Mutating an antibody Fv against a Methylobacterium DUF6894 protein

The target is a DUF6894 domain-containing protein from Methylobacterium: MPQRYFFRLVHAETVIEDPTGVVADDLDQALVEALAAIAELRTEGELPGDAGDWQLEIKDEAGILLSTLHLD

The starting Fv, with heavy (H:) and light (L:) chains each numbered sequentially, is: VH: EVQLVQSGAEVKKPGESLRISCKGSGYTSDYYDITWVRQMPGKGLEWMGRIYMRNSKTNYSPSFQGHVTISADKSISTAYLQWSSLKASDTAMYYCARGDVWNPYLFEYWGQGTLVTVSS VL: DIQMTQSPSSLSASVGDRVTITCRASQSIRYYANWYQQKPGKAPKLLIYAADRLQSGVPSRFSGSGSGTDFTLTISSLQPEDFATYYCQQGSRRPPVTFGQGTKVEIK

Predicted complex (target, then binder):
């Protein structure tokens, strides 16, 4: 069942939030969408070359944290 | 609340330059895109391109690449659409709209439009 | 490029009518189809996103359906304020962004 997922990408004091949310079939597809956005940010140079220690948080519409991934 | 406020209507002659603006407010982050959309009189909506506000990186529609310039001044939350030499065929309504890094092509917020009229 | 072909280009209807507008993508966009309403002299307004999800503040008489390449916007009981032009839009992460040609809904 598709639902809205909210992403939050965090490194030190930098936070990249998703105020609108992304609709995806399930959590796995939500992750695919988030990683596509992160890949674009890396290609544009928005994530520094030392992009280790970034964390991706995925929440549902109720604000419940569904997943946290550490990104290298 | 997110708002996009565009500059006022313009009446120009062919060959003149023009820059119109789209100023945003109410944002919680500077990780967002501004898209420009053209609507020729009596016609549909045409995506012109987008600019990522944080670093001013642009993506243009192939139909508009080389014909307009999209730019930004992040310090005042303002995106620009610019012509170096206007043509009568540039007569149209121009809208800005907001996407973000997570939803670049979902346009929840729109500016009010800027009418550009180019005539001899 | 993903083309969005919208049908019909215009229609005439009376208040209370059920209105159906269709949109076909030239390639699958899964469920990433959006619908906008535009009234004369006004900016477009988002109605439906992700094929069938109603935007906050949009009346429940509007609904969307479809996936893949075929999408439908339905107005269950047309109201006077619904006379406008409607656009579908491919919202997938595959630029360029494209809109359907528009469907003008006019009073009969």
């Amino acid at each position: 069942m598709p639902q809205r997922y909210f992403f939050r990408l965090v490194h030190a004091e930098t936070v990249i939030e998703d105020p609108t949310g992304v609709v995806a079939d399930d959590l796995d597809q939500a992750l695919v969408e988030a990683l596509a956005a992160i890949a674009e940010l890396r290609t544009e140079g928005e994530l520094p070359g030392d992009a280790g220690d970034w964390q991706l948080e995925i929440k549902d519409e109720a604000g419940i944290l569904l997943s946290t991934l550490h990104l290298d | 609340e997110v708002q996009l406020v565009q500059s006022g209507a313009e009446v120009k002659k062919p060959g003149e330059s023009l820059r119109i603006s789209c100023k945003g407010s109410g944002y919680t982050s500077d990780y967002y895109d501004i898209t420009w959309v053209r609507q020729m009189p009596g016609k549909g909506l045409e995506w012109m391109g987008r600019i990522y506000m944080r670093n001013s990186k642009t993506n243009y529609s192939p139909s508009f690449q080389g014909h307009v310039t999209i730019s930004a001044d992040k310090s005042i939350s303002t995106a620009y659409l610019q012509w170096s030499s206007l043509k009568a065929s540039d007569t149209a309504m121009y809208y800005c709209a907001r996407g973000d890094v997570w939803n670049p092509y979902l346009f929840e917020y729109w500016g009010q439009g800027t009418l550009v009229t180019v005539s001899s | 490029d993903i083309q969005m072909t919208q049908s019909p280009s215009s229609l005439s209807a009376s208040v209370g009518d059920r209105v159906t507008i269709t949109c076909r993508a030239s390639q699958s966009i899964r469920y990433y189809a959006n619908w906008y309403q535009q009234k004369p002299g006004k900016a477009p307004k988002l109605l439906i996103y992700a094929a069938d999800r109603l935007q906050s503040g949009v009346p429940s008489r509007f609904s969307g359906s479809g996936s893949g390449t075929d999408f439908t916007l339905t107005i269950s009981s047309l109201q006077p304020e619904d006379f406008a032009t409607y656009y579908c839009q491919q919202g997938s992460r595959r630029p360029p962004v494209t809109f359907g040609q528009g469907t003008k809904v006019e009073i009969k």

Every structure and effect described here is a computed prediction, and none rests on a binding measurement.

1. The first step, H:K57V, replaces a CDR-H2 lysine that forms a salt bridge with target Glu44 (target residues carry no prefix). The mutation is predicted to be neutral, and the starting design remains the reference. Valine still lies against Glu44, so the charge pair appears dispensable.

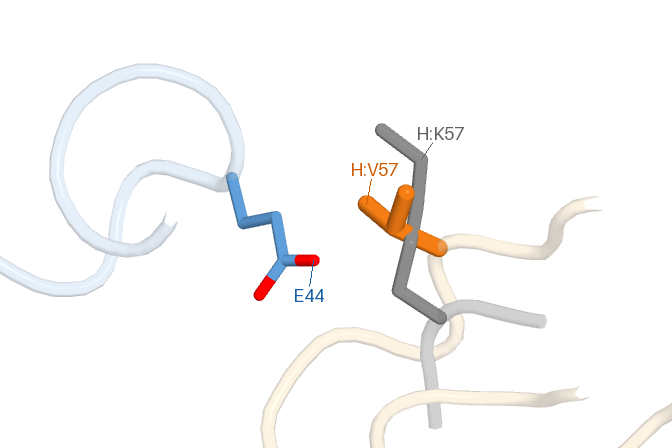
H:K57V beside Glu44, with the old side chain gray, the new one orange and the target blue. Only one of the repeated predictions is pictured each time, with dashes for its possible hydrogen bonds; a bond that most other predictions lack is treated as absent in the text.

2. H:N103S/L:Y31D replaces an asparagine hydrogen-bonded to the Gly21 backbone and a tyrosine covering Val23, Ala24 and Asp25. Predicted binding is essentially unchanged, and the reference stands. Both smaller residues only graze the target, but new contacts with Thr20, Val22 and Glu46 may compensate.

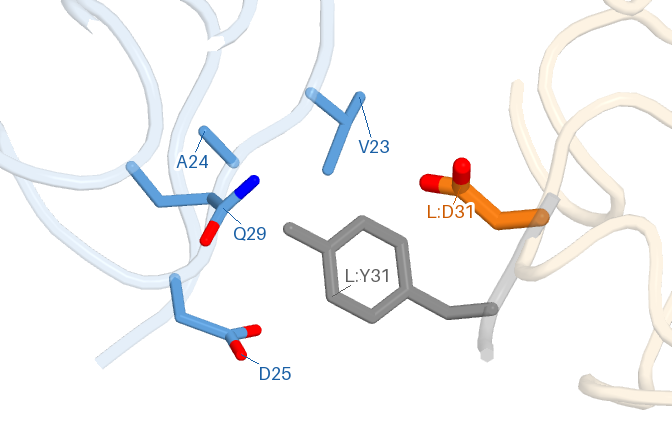
L:Y31D near Val23, Ala24 and Asp25.

3. H:R54L alters a CDR-H2 arginine resting on Glu46. The mutation is predicted to stabilize the complex and enters the reference. Leucine meets Pro48, while H:Asn55 and H:Lys57 bond to the helix backbone at Glu40 and Arg42. The gain may come from this repositioning as much as from the nonpolar contact.

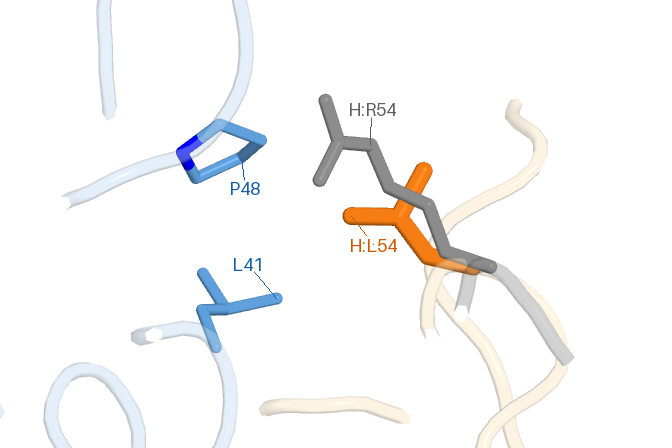
H:R54L near Leu41 and Pro48, with the old binder overlaid on the new pose.

4. H:Y52D replaces a tyrosine that now only brushes Glu40. The modelled interaction holds steady, and the mutation is not retained. Aspartate is equally detached, suggesting that the position contributes little in this pose.

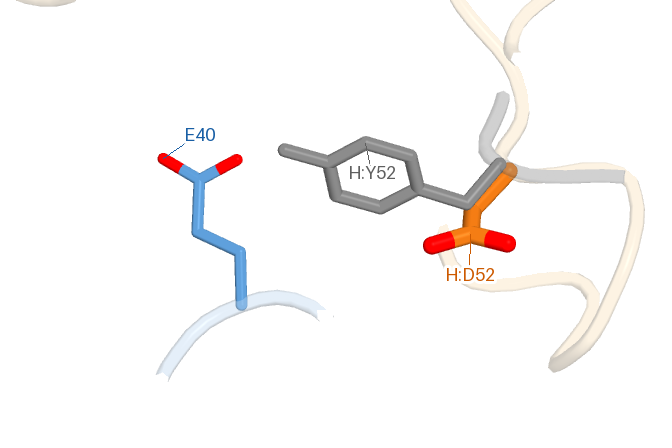
H:Y52D near Glu40.

5. H:N103T changes the CDR-H3 asparagine bonded to the Gly21 backbone. This design is predicted to bind worse and is dropped. Threonine contacts Val22 instead, and CDR-H2 loses contacts gained in step 3. Since the design with serine tolerated losing the Gly21 bond, threonine's branched shape or the CDR-H2 shift may be responsible.

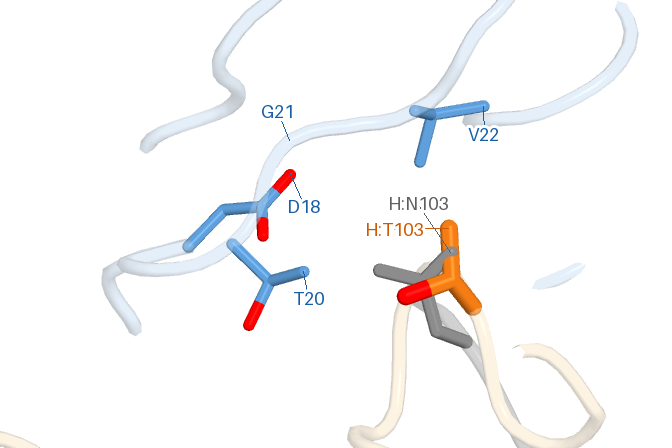
H:N103T among Asp18, Thr20, Gly21 and Val22.

6. H:E108D/L:Y31V/L:Y32I shortens a glutamate grazing Thr20 and replaces two CDR-L1 tyrosines, which bond to the Asp25 and Val23 backbones and to Glu33. The combination is predicted to be neutral, leaving the reference unchanged. All three new residues make little or no contact. A salt bridge from L:Arg93 to Glu40 and a bond from H:Asn55 to the Leu41 backbone may offset the losses.

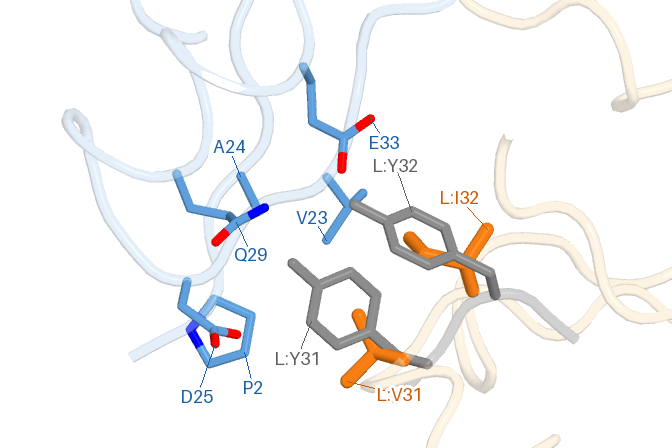
L:Y31V/L:Y32I near Val23, Asp25 and Glu33.

7. L:R53Y replaces a CDR-L2 arginine that touches Val23 and lies close to Arg4. The modelled interaction gets stronger, and this design becomes the reference. Tyrosine rests against both residues, probably exchanging repulsion between positive charges for favorable aromatic packing.

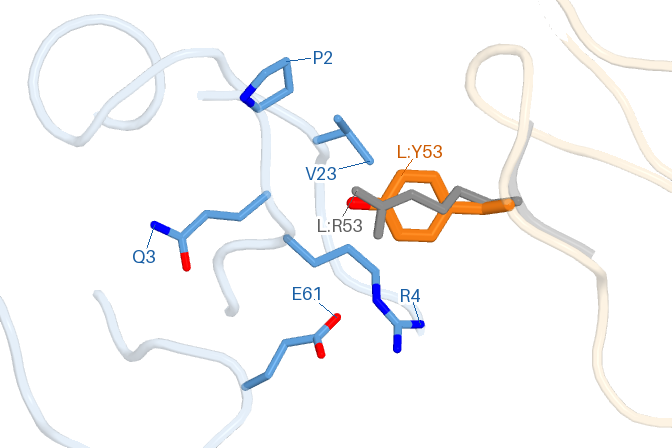
L:R53Y near Arg4, Val23 and Glu61.

8. H:N55R/H:W102R/L:R30Y/L:Y53W alters the residues contacting, respectively, the Glu40 backbone, a hydrophobic pocket, Asp25 and Gln29, and Arg4 and Val23. The design is far less likely to bind, by the model, and is discarded. No reliable pose emerges. Putting a charge among Phe7, Leu9, Ile16, Ala34, Ala37, Ile38 and Leu56, where H:Trp102 sat, is a plausible cause, though the four effects cannot be separated.

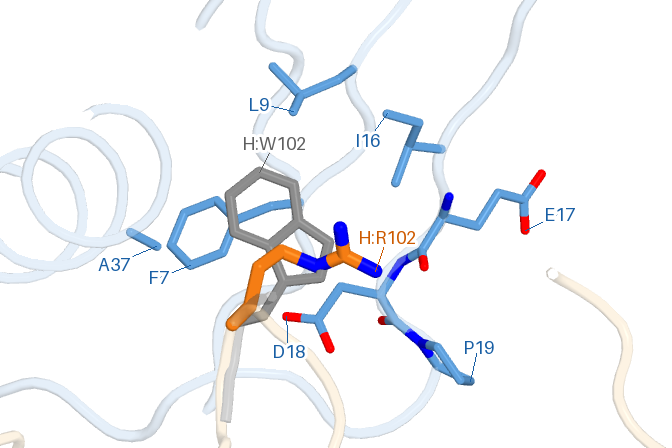
H:W102R near Phe7, Leu9, Ile16 and Ala37.

9. H:L54R/H:N55S/H:N103Q restores arginine in place of a leucine now only skimming Leu41 and Pro48, and replaces asparagines bonded to the Glu40 and Gly21 backbones. The set is predicted to be beneficial and is carried forward. H:Ser55 hydrogen-bonds to the Glu44 backbone and to Glu46, against which H:Arg54 and H:Tyr52 also settle. H:Gln103 keeps the Gly21 bond and adds one to Asp18. These polar partners seem to suit the acidic surface, although no single mutation can be credited.

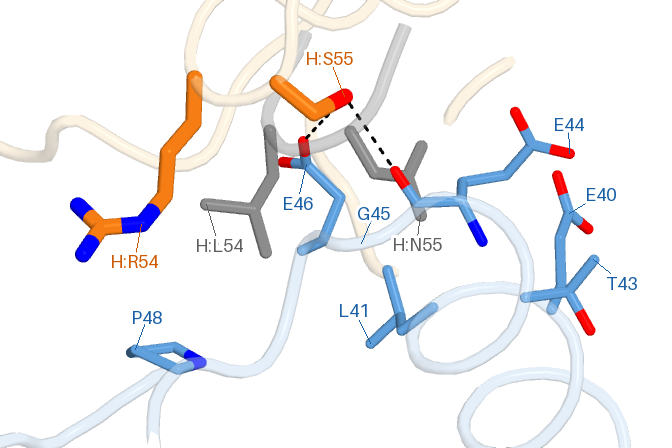
H:L54R/H:N55S near Glu44, Gly45, Glu46 and Pro48.

10. L:P95L changes a CDR-L3 proline with no lasting target contact. The predicted effect is neutral, so proline stays. Leucine also remains clear of the target, and new heavy-chain contacts with Glu46 and Pro48 bring no evident benefit.

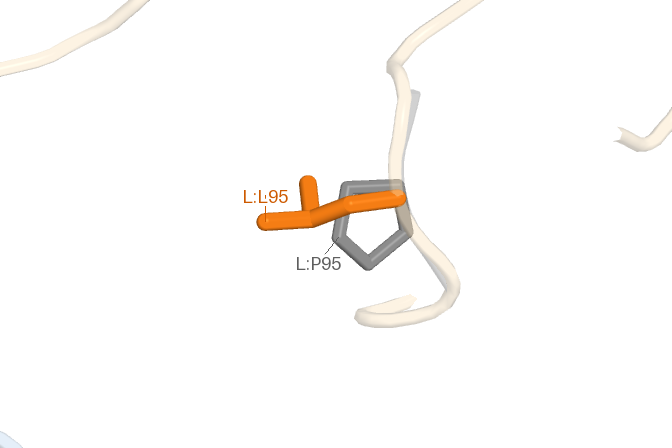
L:P95L, with no target residue close enough to show.

11. L:R30G/L:Y31N/L:Y32K removes an arginine now paired with Glu33, a tyrosine on Pro2, Val23 and Asp25, and another on Val22 and Glu33. The modelled interaction gets weaker, and the reference is kept. Glycine and asparagine lose touch with the target, and H:Gln103 loses its Asp18 bond. Lysine's new salt bridge to Glu33 apparently cannot make up the difference.

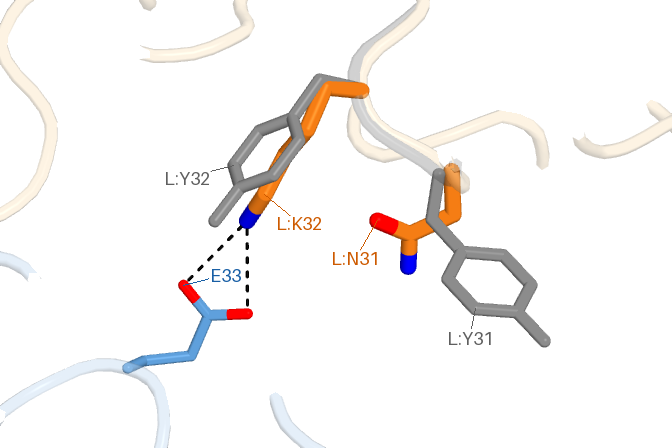
L:Y31N/L:Y32K near Glu33, with the old binder overlaid on the new pose.

12. L:S92Y enlarges a CDR-L3 serine that makes no steady contact with the target. The mutation is predicted to destabilize the complex severely and is rejected. Tyrosine finds no partner either, while CDR-H3 loses its bonds to Asp18 and the Ile16 backbone. The ring may crowd neighboring loops, but the contacts do not explain so large an effect.

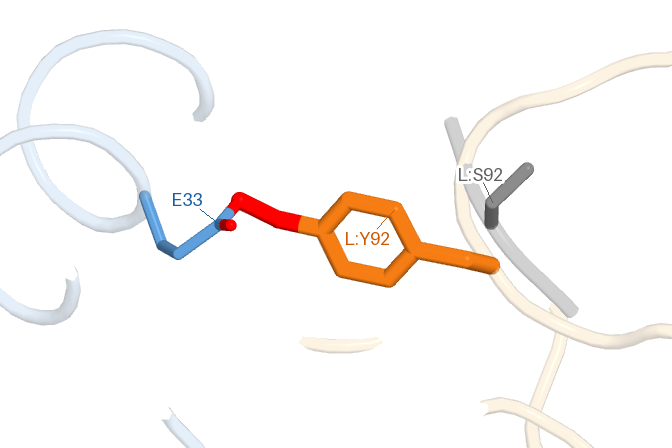
L:S92Y near Glu33.

13. H:Y52W/L:Y31M replaces one tyrosine bonded to Glu40 and lying on Glu44 and Glu46, and another bonded to Asp25. The pair is predicted to be deleterious and is not adopted. Both replacements keep much of the packing but lose those hydrogen bonds. This may matter, as may the renewed loss of the CDR-H3 bonds to Ile16 and Asp18.

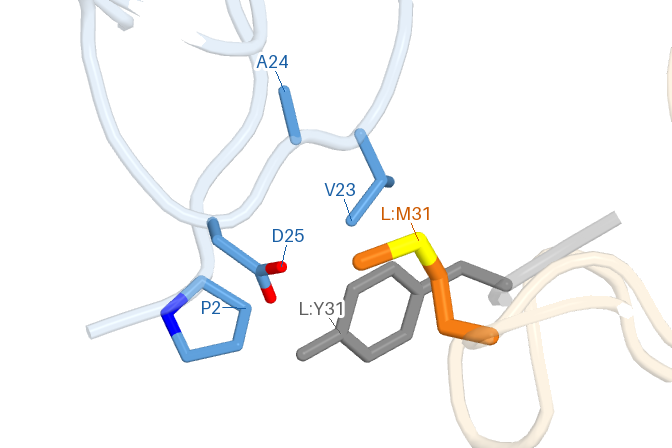
L:Y31M near Pro2, Val23, Ala24 and Asp25.

14. H:G99A/H:D100N/H:Y105S/L:A33L changes an aspartate close to Asp18, along with three residues that do not engage the target. The design is predicted to bind better and becomes the reference. H:Asn100 hydrogen-bonds to Asp18, and H:Lys57 and H:Asn59 engage Glu44, although two heavy-chain links to Glu40 lapse. Relief of acid–acid repulsion is a likely contributor, but the other mutations, still out of contact, could help by shaping the loops.

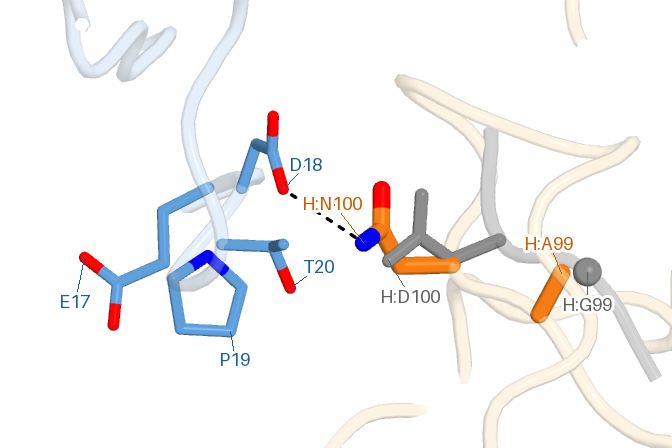
H:G99A/H:D100N near Glu17, Asp18, Pro19 and Thr20.

15. H:Y52Q replaces the ring lying across Glu44 and Glu46. The modelled interaction gets much weaker, so tyrosine is retained. Glutamine bonds to Glu44 but leaves Glu46, and H:Ser55 and H:Lys57 lose their bonds to the Glu44 and Thr43 backbones. The ring, dispensable when detached in step 4, now appears to support the whole CDR-H2 arrangement.

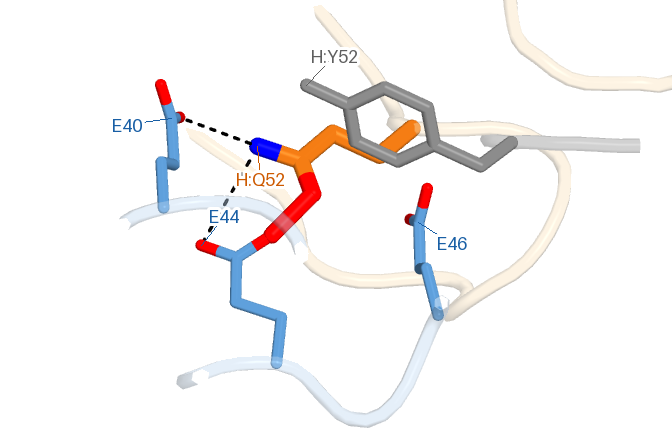
H:Y52Q near Glu40, Glu44 and Glu46.

16. H:D33T/L:A50G replaces a CDR-H1 aspartate without steady target contact and a CDR-L2 alanine touching Val23. The design is more likely to bind, by the model, and both mutations join the reference. Threonine makes no contact and glycine very little, but H:Tyr31 reaches Glu46, H:Trp102 reaches Arg8 and L:Tyr53 bonds to Glu61. The benefit is probably indirect, perhaps through less negative charge or a closer fit.

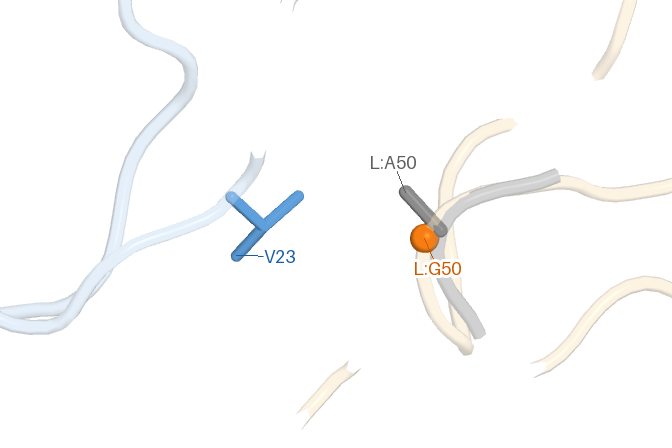
L:A50G beside Val23.

17. L:R93V replaces a CDR-L3 arginine that touches Ala37 and forms a salt bridge with Glu40. Predicted binding is about the same, and arginine is kept. Valine still contacts Glu40, so, as in step 1, the charge pair seems to add little.

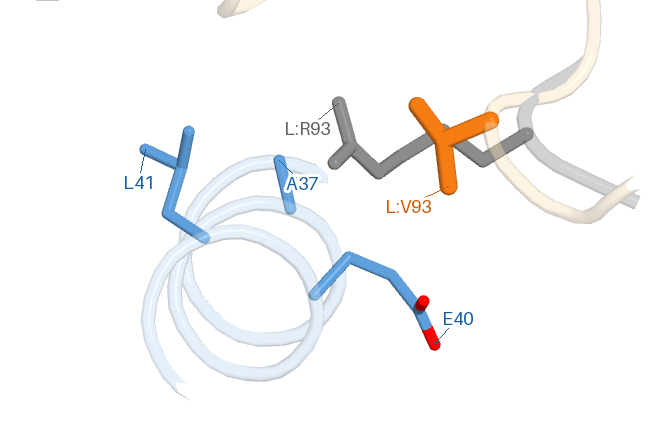
L:R93V near Ala37, Glu40 and Leu41.

18. H:W102N replaces the tryptophan that fills the pocket between the target's strands and helix and bonds to the Ile16 backbone. The mutation is predicted to destabilize the complex and is discarded. Asparagine reaches only Asp18 and the Glu17 backbone, and H:Asn100 loses its hold on Asp18. A small polar side chain apparently cannot replace the buried aromatic surface.

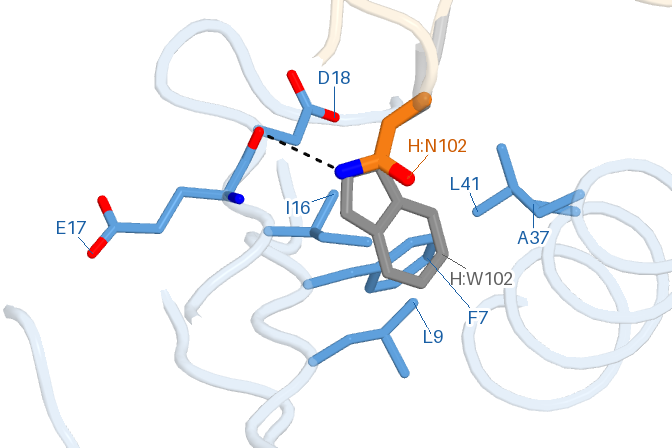
H:W102N near Phe7, Leu9, Ile16, Glu17 and Asp18.

The best design is the reference from step 16, which has a confidently modelled interface and is predicted to bind far better than the start. It carries H:D33T/H:N55S/H:G99A/H:D100N/H:N103Q/H:Y105S/L:A33L/L:A50G/L:R53Y, and its sequence is: VH: EVQLVQSGAEVKKPGESLRISCKGSGYTSDYYTITWVRQMPGKGLEWMGRIYMRSSKTNYSPSFQGHVTISADKSISTAYLQWSSLKASDTAMYYCARANVWQPSLFEYWGQGTLVTVSS VL: DIQMTQSPSSLSASVGDRVTITCRASQSIRYYLNWYQQKPGKAPKLLIYGADYLQSGVPSRFSGSGSGTDFTLTISSLQPEDFATYYCQQGSRRPPVTFGQGTKVEIK

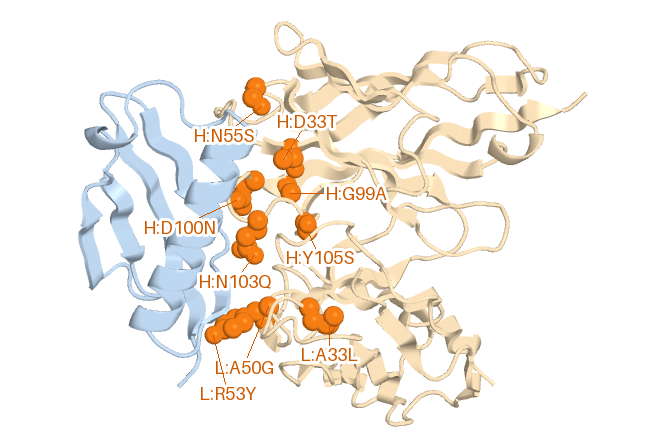
The final complex, with the target pale blue, the binder pale orange and side chains that differ from the start as orange spheres.

The predictions favor a large aromatic residue, H:Trp102, in the pocket lined by Phe7, Leu9, Ile16, Ala37 and Ile38, flanked by neutral amides at H:100 and H:103 that bond to Asp18. At Glu44–Glu46 they favor tyrosine at H:52 with a small hydrogen-bonding residue at H:55, and at Arg4 and Val23 they favor tyrosine at L:53. The tyrosines at L:31 and L:32 cover Val22, Val23, Asp25 and Glu33 and seem worth keeping, although earlier references tolerated their loss. Salt bridges from H:57 and L:93 appear optional. The changes to avoid, by the model, are like charges beside Arg4 or probably Asp18, a small polar or charged residue in the pocket, threonine at H:103, loss of the engaged H:52 ring, and a bulky ring at L:92.